The target is a HEPN domain-containing protein from an unclassified Pseudoalteromonas, possibly a single domain of it: MKDEKYISLVCDCLLAFQMLEEGLKILIIGSYEIIAKSTPEEIDFKFDYGSIDDLALKMLIKKYIAVTSNNELIQALKSKDLTKWRNFFAHNAFHHELMKRNSKSQYTEHSYEDLMLVREKIHRLNNDLTKEVIKLRKVKDSI

The starting binder is a nanobody of 113 residues: DVQLQASGGGSVQAGGSLRLSCVASQNVLDFISMGWYRQVPGSQRERVALISDGGTNYAGSVEGRFTISRDNAKNSIYLQMNNLKPEDSAVYYCRALTSQQYWGQGTQVTVSS

Here is the predicted structure of the unmutated complex.
Amino acid sequence: MKDEKYISLVCDCLLAFQMLEEGLKILIIGSYEIIAKSTPEEIDFKFDYGSIDDLALKMLIKKYIAVTSNNELIQALKSKDLTKWRNFFAHNAFHHELMKRNSKSQYTEHSYEDLMLVREKIHRLNNDLTKEVIKLRKVKDSI
Amino acid sequence: DVQLQASGGGSVQAGGSLRLSCVASQNVLDFISMGWYRQVPGSQRERVALISDGGTNYAGSVEGRFTISRDNAKNSIYLQMNNLKPEDSAVYYCRALTSQQYWGQGTQVTVSS
Repeated sequence: MKDEKYISLVCDCLLAFQMLEEGLKILIIGSYEIIAKSTPEEIDFKFDYGSIDDLALKMLIKKYIAVTSNNELIQALKSKDLTKWRNFFAHNAFHHELMKRNSKSQYTEHSYEDLMLVREKIHRLNNDLTKEVIKLRKVKDSI
Repeated sequence: DVQLQASGGGSVQAGGSLRLSCVASQNVLDFISMGWYRQVPGSQRERVALISDGGTNYAGSVEGRFTISRDNAKNSIYLQMNNLKPEDSAVYYCRALTSQQYWGQGTQVTVSS
């Protein structure tokens, strides 16, 4: 099936996951910077920013959960299937089209409506992370 | 592995009401969506109502008469069905979406004239 809407939806989801990963990186790094600035001079808190840039979504979630007190967001990020959806869009979303074009239909993965619901969930998470970035900047500015 | 247990079906006269329940084996907030589908013999399953973090959605034939709701503490969704019509007679299935879809065993609704 050559569906321009399907391709656009997959691309939107890929972008939304990329935004989610970048938002998590911003929050982790920003939290570590606040910790470093708030640490008594007797303690030398050091952090390698480069170690965050290469992390997969699962590890980014794990590191962010360790530094936030936003319980509602913690629960939303701990969804077992968030990483599976990210991997689906990164690796499998076009596989179905490729197999159909080669007369090999191994897969009927997900309906267009189901993928729209996934996009909605990712966008809600991105909005919540944006609110957290704003809060973090206010804290950083006050110290 | 998600398990869904649907209940609340039965027989009712036209104009009556029924309330369906579906209990999930895990926290319903972990799902992308949950919903109710129905099927009459010889036809495809059709979506009746859907609930997700973004709100609710209804098939046109049931809008205004059916209401889907979620009780997170009980890991449950419900379908309140009012002003029932004979064409609403079907087996009703609850469904949950994660990285895959899961289905309950269904509950029969029969509406007589």

The site is made of helices and loops. At the start, the binder's I32 in CDR1 rests on the target's helical L117, V118 and K121. In CDR2, L50 also lies against target L117, and the D53 backbone hydrogen-bonds to target R124. In CDR3, R95 forms a salt bridge with target D114, which L97 also touches, while T98 and S99 hydrogen-bond to D81 in a target loop. Numbering is sequential along each chain and follows no antibody scheme. Every structure and outcome here is computed, and none is measured.

Round 1 applies D30→G + I32→W + G54→S to the starting binder. As far as binding the target goes, the combination is predicted to be beneficial, and it becomes the working design. Where isoleucine touched one helical stretch, the larger W32 spans target S79, L82, W85, V118, K121 and I122 and hydrogen-bonds to the K80 backbone. D30 only grazed target S79, whereas G30 bonds backbone to backbone with target K80, which the binder's Q26, N27 and F31 now engage too. S54 adds hydrogen bonds to target E120 and R124, while L50 leaves target L117. Better seating of CDR1 is a plausible cause, though no single mutation can take the credit.

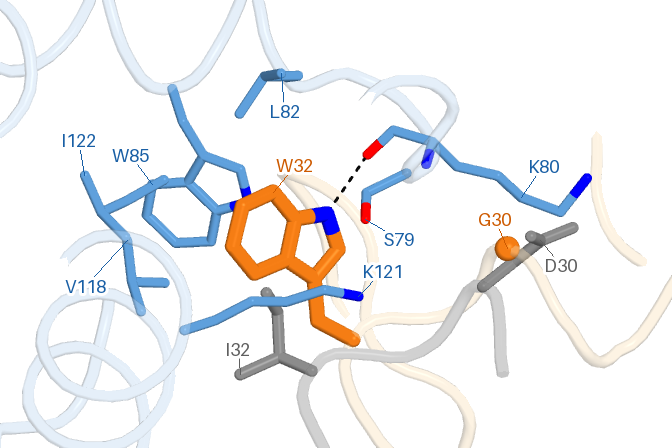
I32→W and D30→G beside target S79, K80, L82, W85, V118, K121 and I122, with old side chains in gray, new ones in orange and target residues in blue. Only one of the repeated predictions is pictured each time, with dashes for its possible hydrogen bonds; the text counts only contacts that most of the models share.

In round 2, L29→V + T98→R, when placed in the working design, shifts predicted binding very unfavorably. L29 lay against target Q75, and T98 fitted against target K80 and D81, hydrogen-bonding to the latter. The variant cannot be placed reliably. Arginine might seem a good partner for an aspartate, but it may be too long here and would bring positive charge near the target's lysine.

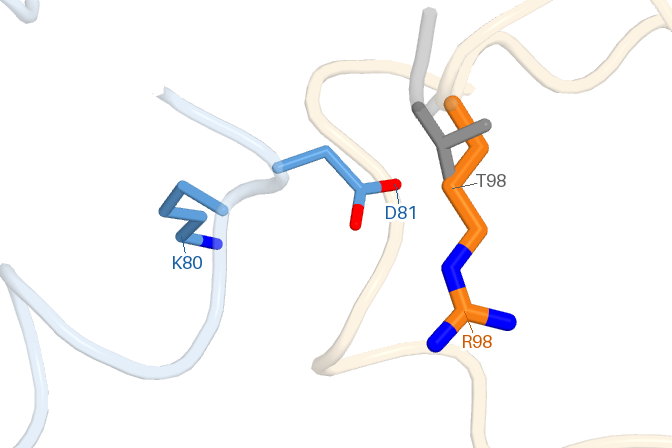
T98→R beside target K80 and D81.

Round 3 introduces G30→D + W32→L + Q100→T, and the modelled interaction weakens. L32 reaches only target L117, V118 and K121, as the original isoleucine did. The binder's L50 regains target L117, but Q26, N27, F31 and position 30 lose their hold on target K80. Position 100 has no lasting contact in either form, so the result suggests that G30, W32 or both support the CDR1 arrangement.

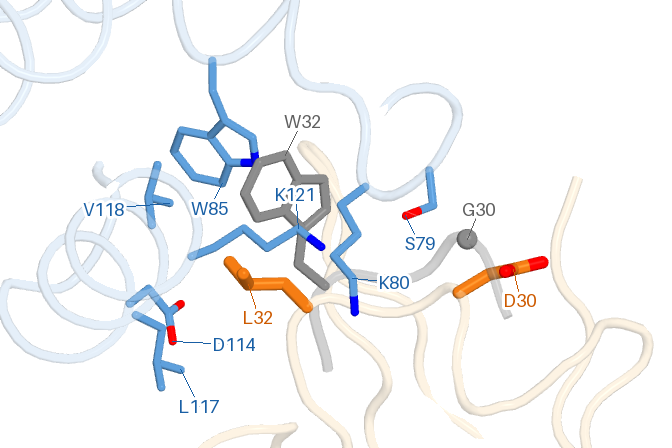
W32→L and G30→D with target S79, K80, W85, L117, V118 and K121.

For round 4, the modelling suggests that T98→I + Y102→W greatly loosens binding, leaving no dependable complex. Isoleucine keeps threonine's branched shape but lacks a hydroxyl to offer target D81. The binder's Y102 had no stable contact, which makes position 98 the likelier cause without proving it.

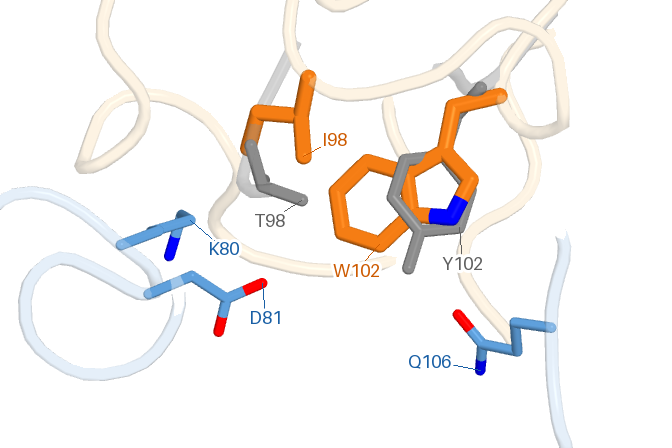
T98→I and Y102→W, laid onto the earlier design's pose, near target K80, D81 and Q106.

In round 5, there is reason to expect that L29→F + S99→H makes binding weaker. F29 still meets target Q75. H99 keeps the backbone bond to target D81 and extends its packing to target W85 and F88, but gives up serine's side-chain bond to D81. Bonds from N27 to target K80 and from S54 to target E120 also disappear. The added packing apparently does not repay the lost polar contacts.

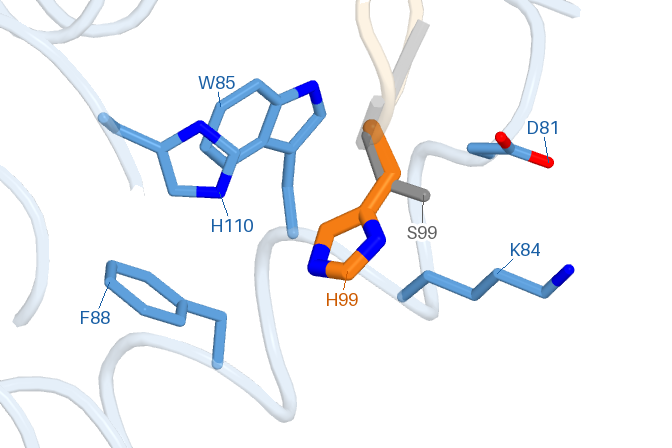
S99→H among target D81, K84, W85, F88 and H110.

Should the binder carry the round 6 pair, N27→I + T98→L, its affinity is predicted to fall sharply. No trustworthy placement emerges. N27 bonded to target K80 through its backbone, which isoleucine could in principle still do, whereas leucine cannot replace the side-chain bond from T98 to target D81. Three different replacements now point to a need for threonine, although each comes with another mutation.

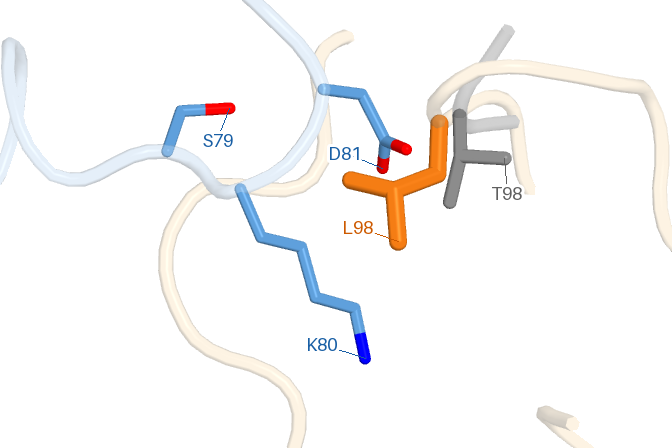
T98→L near target S79, K80 and D81.

Round 7 tries L29→V + D53→E, which is strongly detrimental to predicted binding and leaves the docking uncertain. In the working design, the binder's D53 forms a salt bridge with target K121. Glutamate keeps the charge but carries it one carbon farther out, while valine shortens the side chain facing target Q75. Either change in reach could matter, conservative as both look.

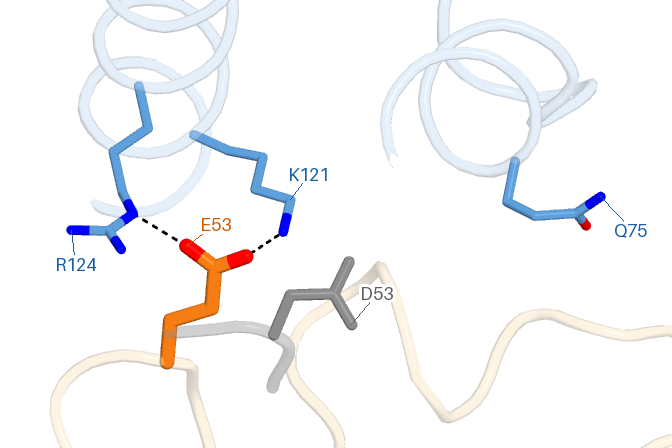
D53→E with target Q75, K121 and R124.

In round 8, placing L29→S + S99→T in the working design shifts computed binding far in the unfavorable direction, with no credible arrangement to inspect. Serine removes most of the nonpolar surface that L29 presented to target Q75. Threonine retains a hydroxyl for target D81 but adds a methyl group. The first change is chemically harsher, but this pair cannot separate them.

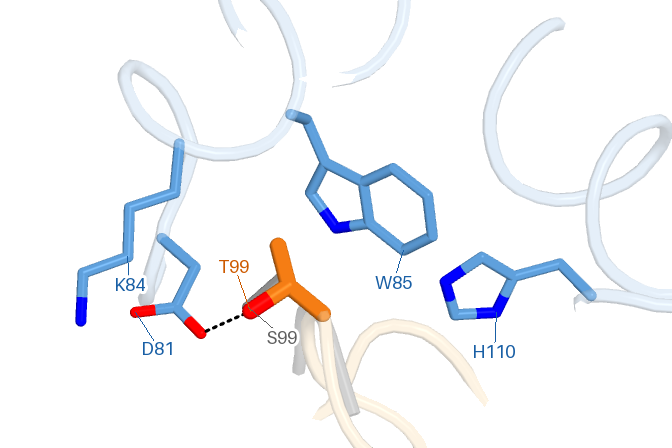
S99→T beside target D81, K84, W85 and H110.

Once M34→L + N57→D is introduced in round 9, the predicted interaction strengthens, and both mutations join the working design. Neither position 34 in CDR1 nor position 57 in CDR2 touches the target consistently, before or after. The contacts do not explain this gain.

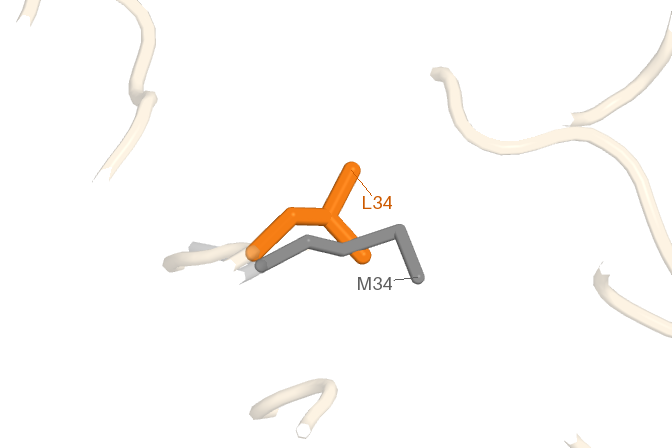
M34→L, with no target residue close enough to be drawn.

The modelled complex for round 10 suggests that L29→F + F31→L loosens binding considerably. F29 loses the contact with target Q75, and L31 merely brushes target K121 where the phenylalanine ring lay against target K80. A new backbone bond from S99 to target H110 does not compensate. Because F29 kept its contact in round 5, the ring at 31 may help position this part of CDR1.

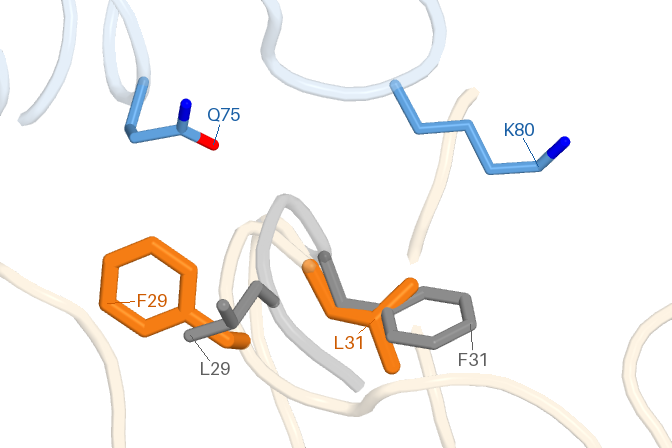
F31→L and L29→F near target Q75 and K80.

Round 11 brings G30→S + W32→F + S54→V, which is expected to make binding much weaker and yields no reliable complex. Serine may restrict the backbone shape with which G30 meets target K80. Phenylalanine is smaller than tryptophan and has no ring NH to donate to that lysine's backbone, and valine cannot keep the S54 bond to target E120. Any of these could contribute.

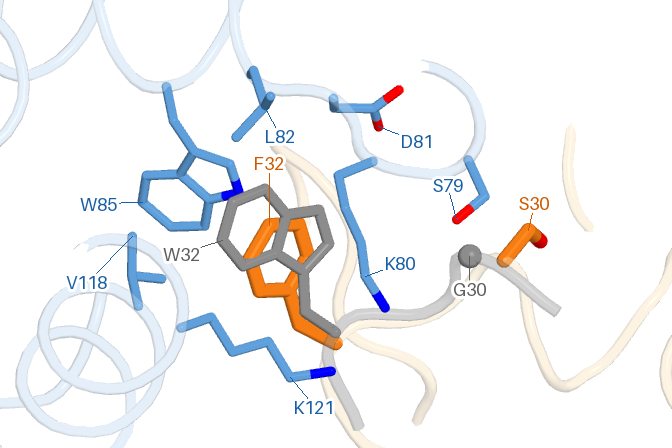
W32→F and G30→S among target S79, K80, L82, W85, V118 and K121.

Should the binder carry R95→K + S99→K, as in round 12, its computed affinity drops steeply and its position on the target becomes unclear. K95 keeps the positive charge but lacks the flat, multiply hydrogen-bonding group that arginine offered target D114. K99 replaces a small hydroxyl partner for target D81 with a long cation, which target K84 may repel.

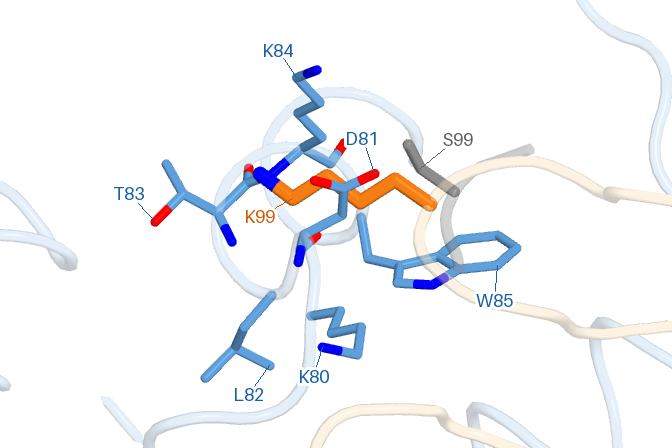
S99→K, laid onto the earlier design's pose, beside the target stretch from K80 to W85.

Round 13 combines S52→L + S99→T. For predicted binding the pair is beneficial, and both are carried forward. S52 had no persistent contact, whereas L52 gives CDR2 a hydrophobic partner for target L117. T99 preserves both of serine's bonds to target D81 and its packing there and on K84, then adds contact with target W85 and a backbone bond to target H110. In CDR1, N27 and L29 gain bonds to target K80, and F31 gains one to target K121, while L97 and T98 in CDR3 lose contacts with target W85. The credit cannot be divided, but T99 is evidently acceptable here, which casts more suspicion on L29→S in round 8.

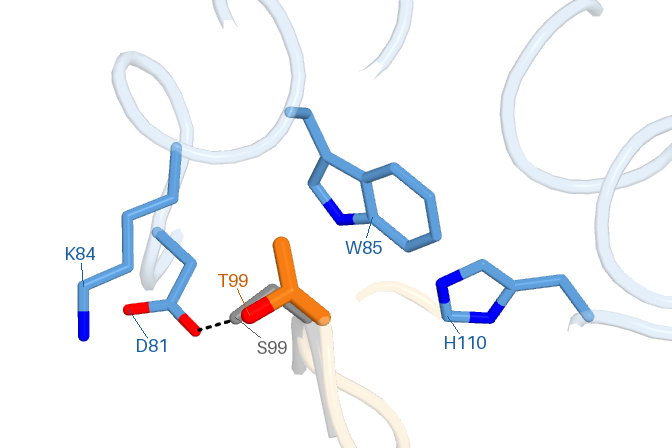
S99→T with target D81, K84, W85 and H110 around it.

In round 14, L29→M + F31→G, placed in the updated working design, moves predicted binding markedly for the worse. The variant has no well-defined placement. Glycine removes the ring that covered target K80 and may make CDR1 floppier, while methionine substitutes a more flexible chain for the leucine against target Q75. As in round 10, the two positions change together.

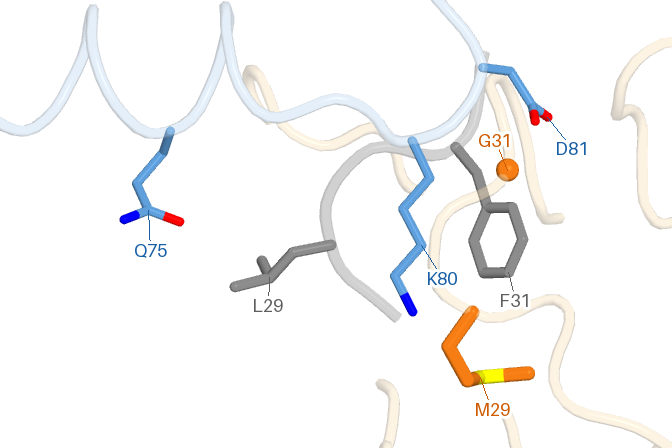
F31→G and L29→M near target Q75, K80 and D81.

Once round 15 introduces G30→E + R95→N, the modelled interaction weakens greatly, and no convincing complex remains. Short, neutral asparagine cannot reproduce the salt bridge to target D114. Glutamate at 30 might appear to complement target K80, but the existing bond runs between backbones and may depend on glycine's flexibility.

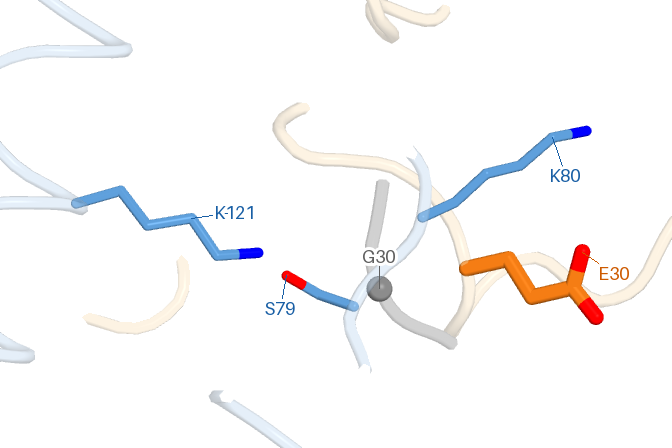
G30→E beside target S79, K80 and K121.

For round 16, the modelling suggests that W32→D + T99→K loosens binding severely, without settling on a bound arrangement. Aspartate puts a small charged group where tryptophan covered the target's nonpolar L82, W85, V118 and I122. Lysine again removes the hydroxyl facing target D81, so both CDR1 and CDR3 probably suffer.

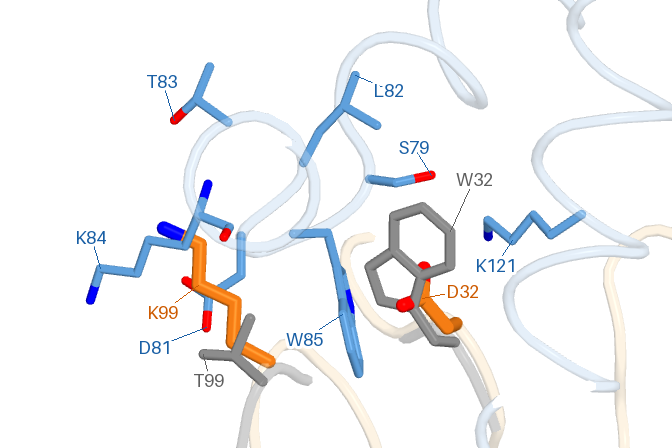
W32→D and T99→K, laid onto the earlier design's pose, with target S79, D81, L82, K84, W85 and K121.

In round 17, there is reason to expect that S33→M + T99→M + Q101→H makes binding far weaker. S33 only skimmed target L117, and Q101 target E109 and D114. The binder now sits differently, with M33 on the target's I29 and D53, M99 on its M19, G23 and I26, and H101 just reaching its E22. Losing the T99 hydroxyl or crowding position 33 may disfavor the original placement, and the new contacts do not make up for it.

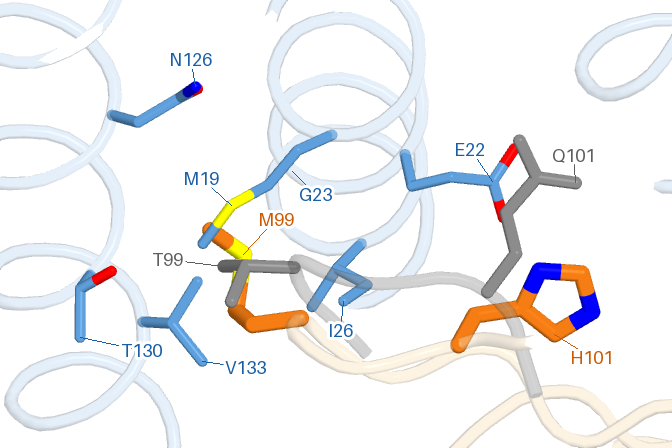
T99→M and Q101→H, with the old binder laid onto the new pose, near target M19, E22, G23 and I26.

Should the binder carry N27→Y + W32→G + D53→T, the round 18 set, its predicted affinity falls a long way and its docking is unresolved. Glycine removes the whole tryptophan side chain, threonine cannot form the salt bridge to target K121, and tyrosine replaces the amide that bonded to target K80. The losses are too entangled to rank.

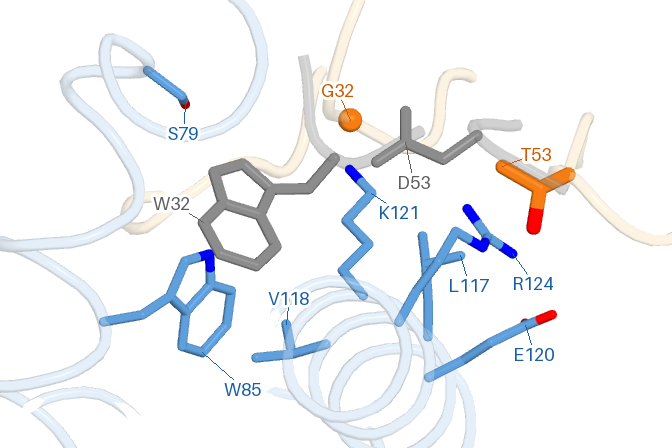
W32→G and D53→T with target S79, W85, L117, V118, E120, K121 and R124.

The best design overall comes from round 13. It carries D30→G + I32→W + M34→L + S52→L + G54→S + N57→D + S99→T and is predicted to bind far better than the start, with a confidently modelled interface.

Its sequence is: DVQLQASGGGSVQAGGSLRLSCVASQNVLGFWSLGWYRQVPGSQRERVALILDSGTDYAGSVEGRFTISRDNAKNSIYLQMNNLKPEDSAVYYCRALTTQQYWGQGTQVTVSS

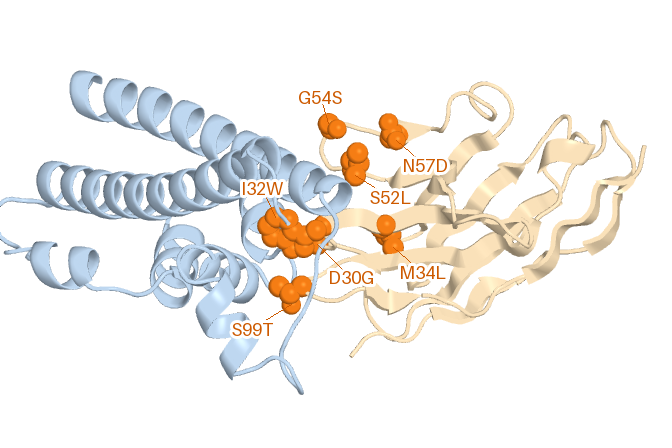
The whole final complex, with the target in pale blue, the binder in pale orange and side chains that differ from the start as orange spheres.

The predictions favor a binder that grips the target's K80 and D81 loop together with the neighboring helices. In CDR1, that means tryptophan at 32 for broad packing and a hydrogen bond, glycine at 30, an aromatic ring at 31 and the polar Q26 and N27 around target K80, and leucine at 29 against target Q75. In CDR3, they favor small hydroxyl side chains facing target D81, with threonine at 98 and threonine or serine at 99, plus arginine at 95 for target D114. In CDR2, the favored design sets leucines 50 and 52 on target L117, aspartate 53 on target K121 and serine 54 against target R124. L34 and D57 are worth keeping together, though their benefit is unexplained.

The predictions disfavor shrinking 31 or 32, replacing L29 or G30, altering either salt bridge, and putting bulky, basic or purely hydrophobic residues at 98 or 99. Because every round changes several residues, these preferences are inferred from combinations. Across them, the right reach and hydrogen-bonding groups appear to count for more than matching charge or adding bulk.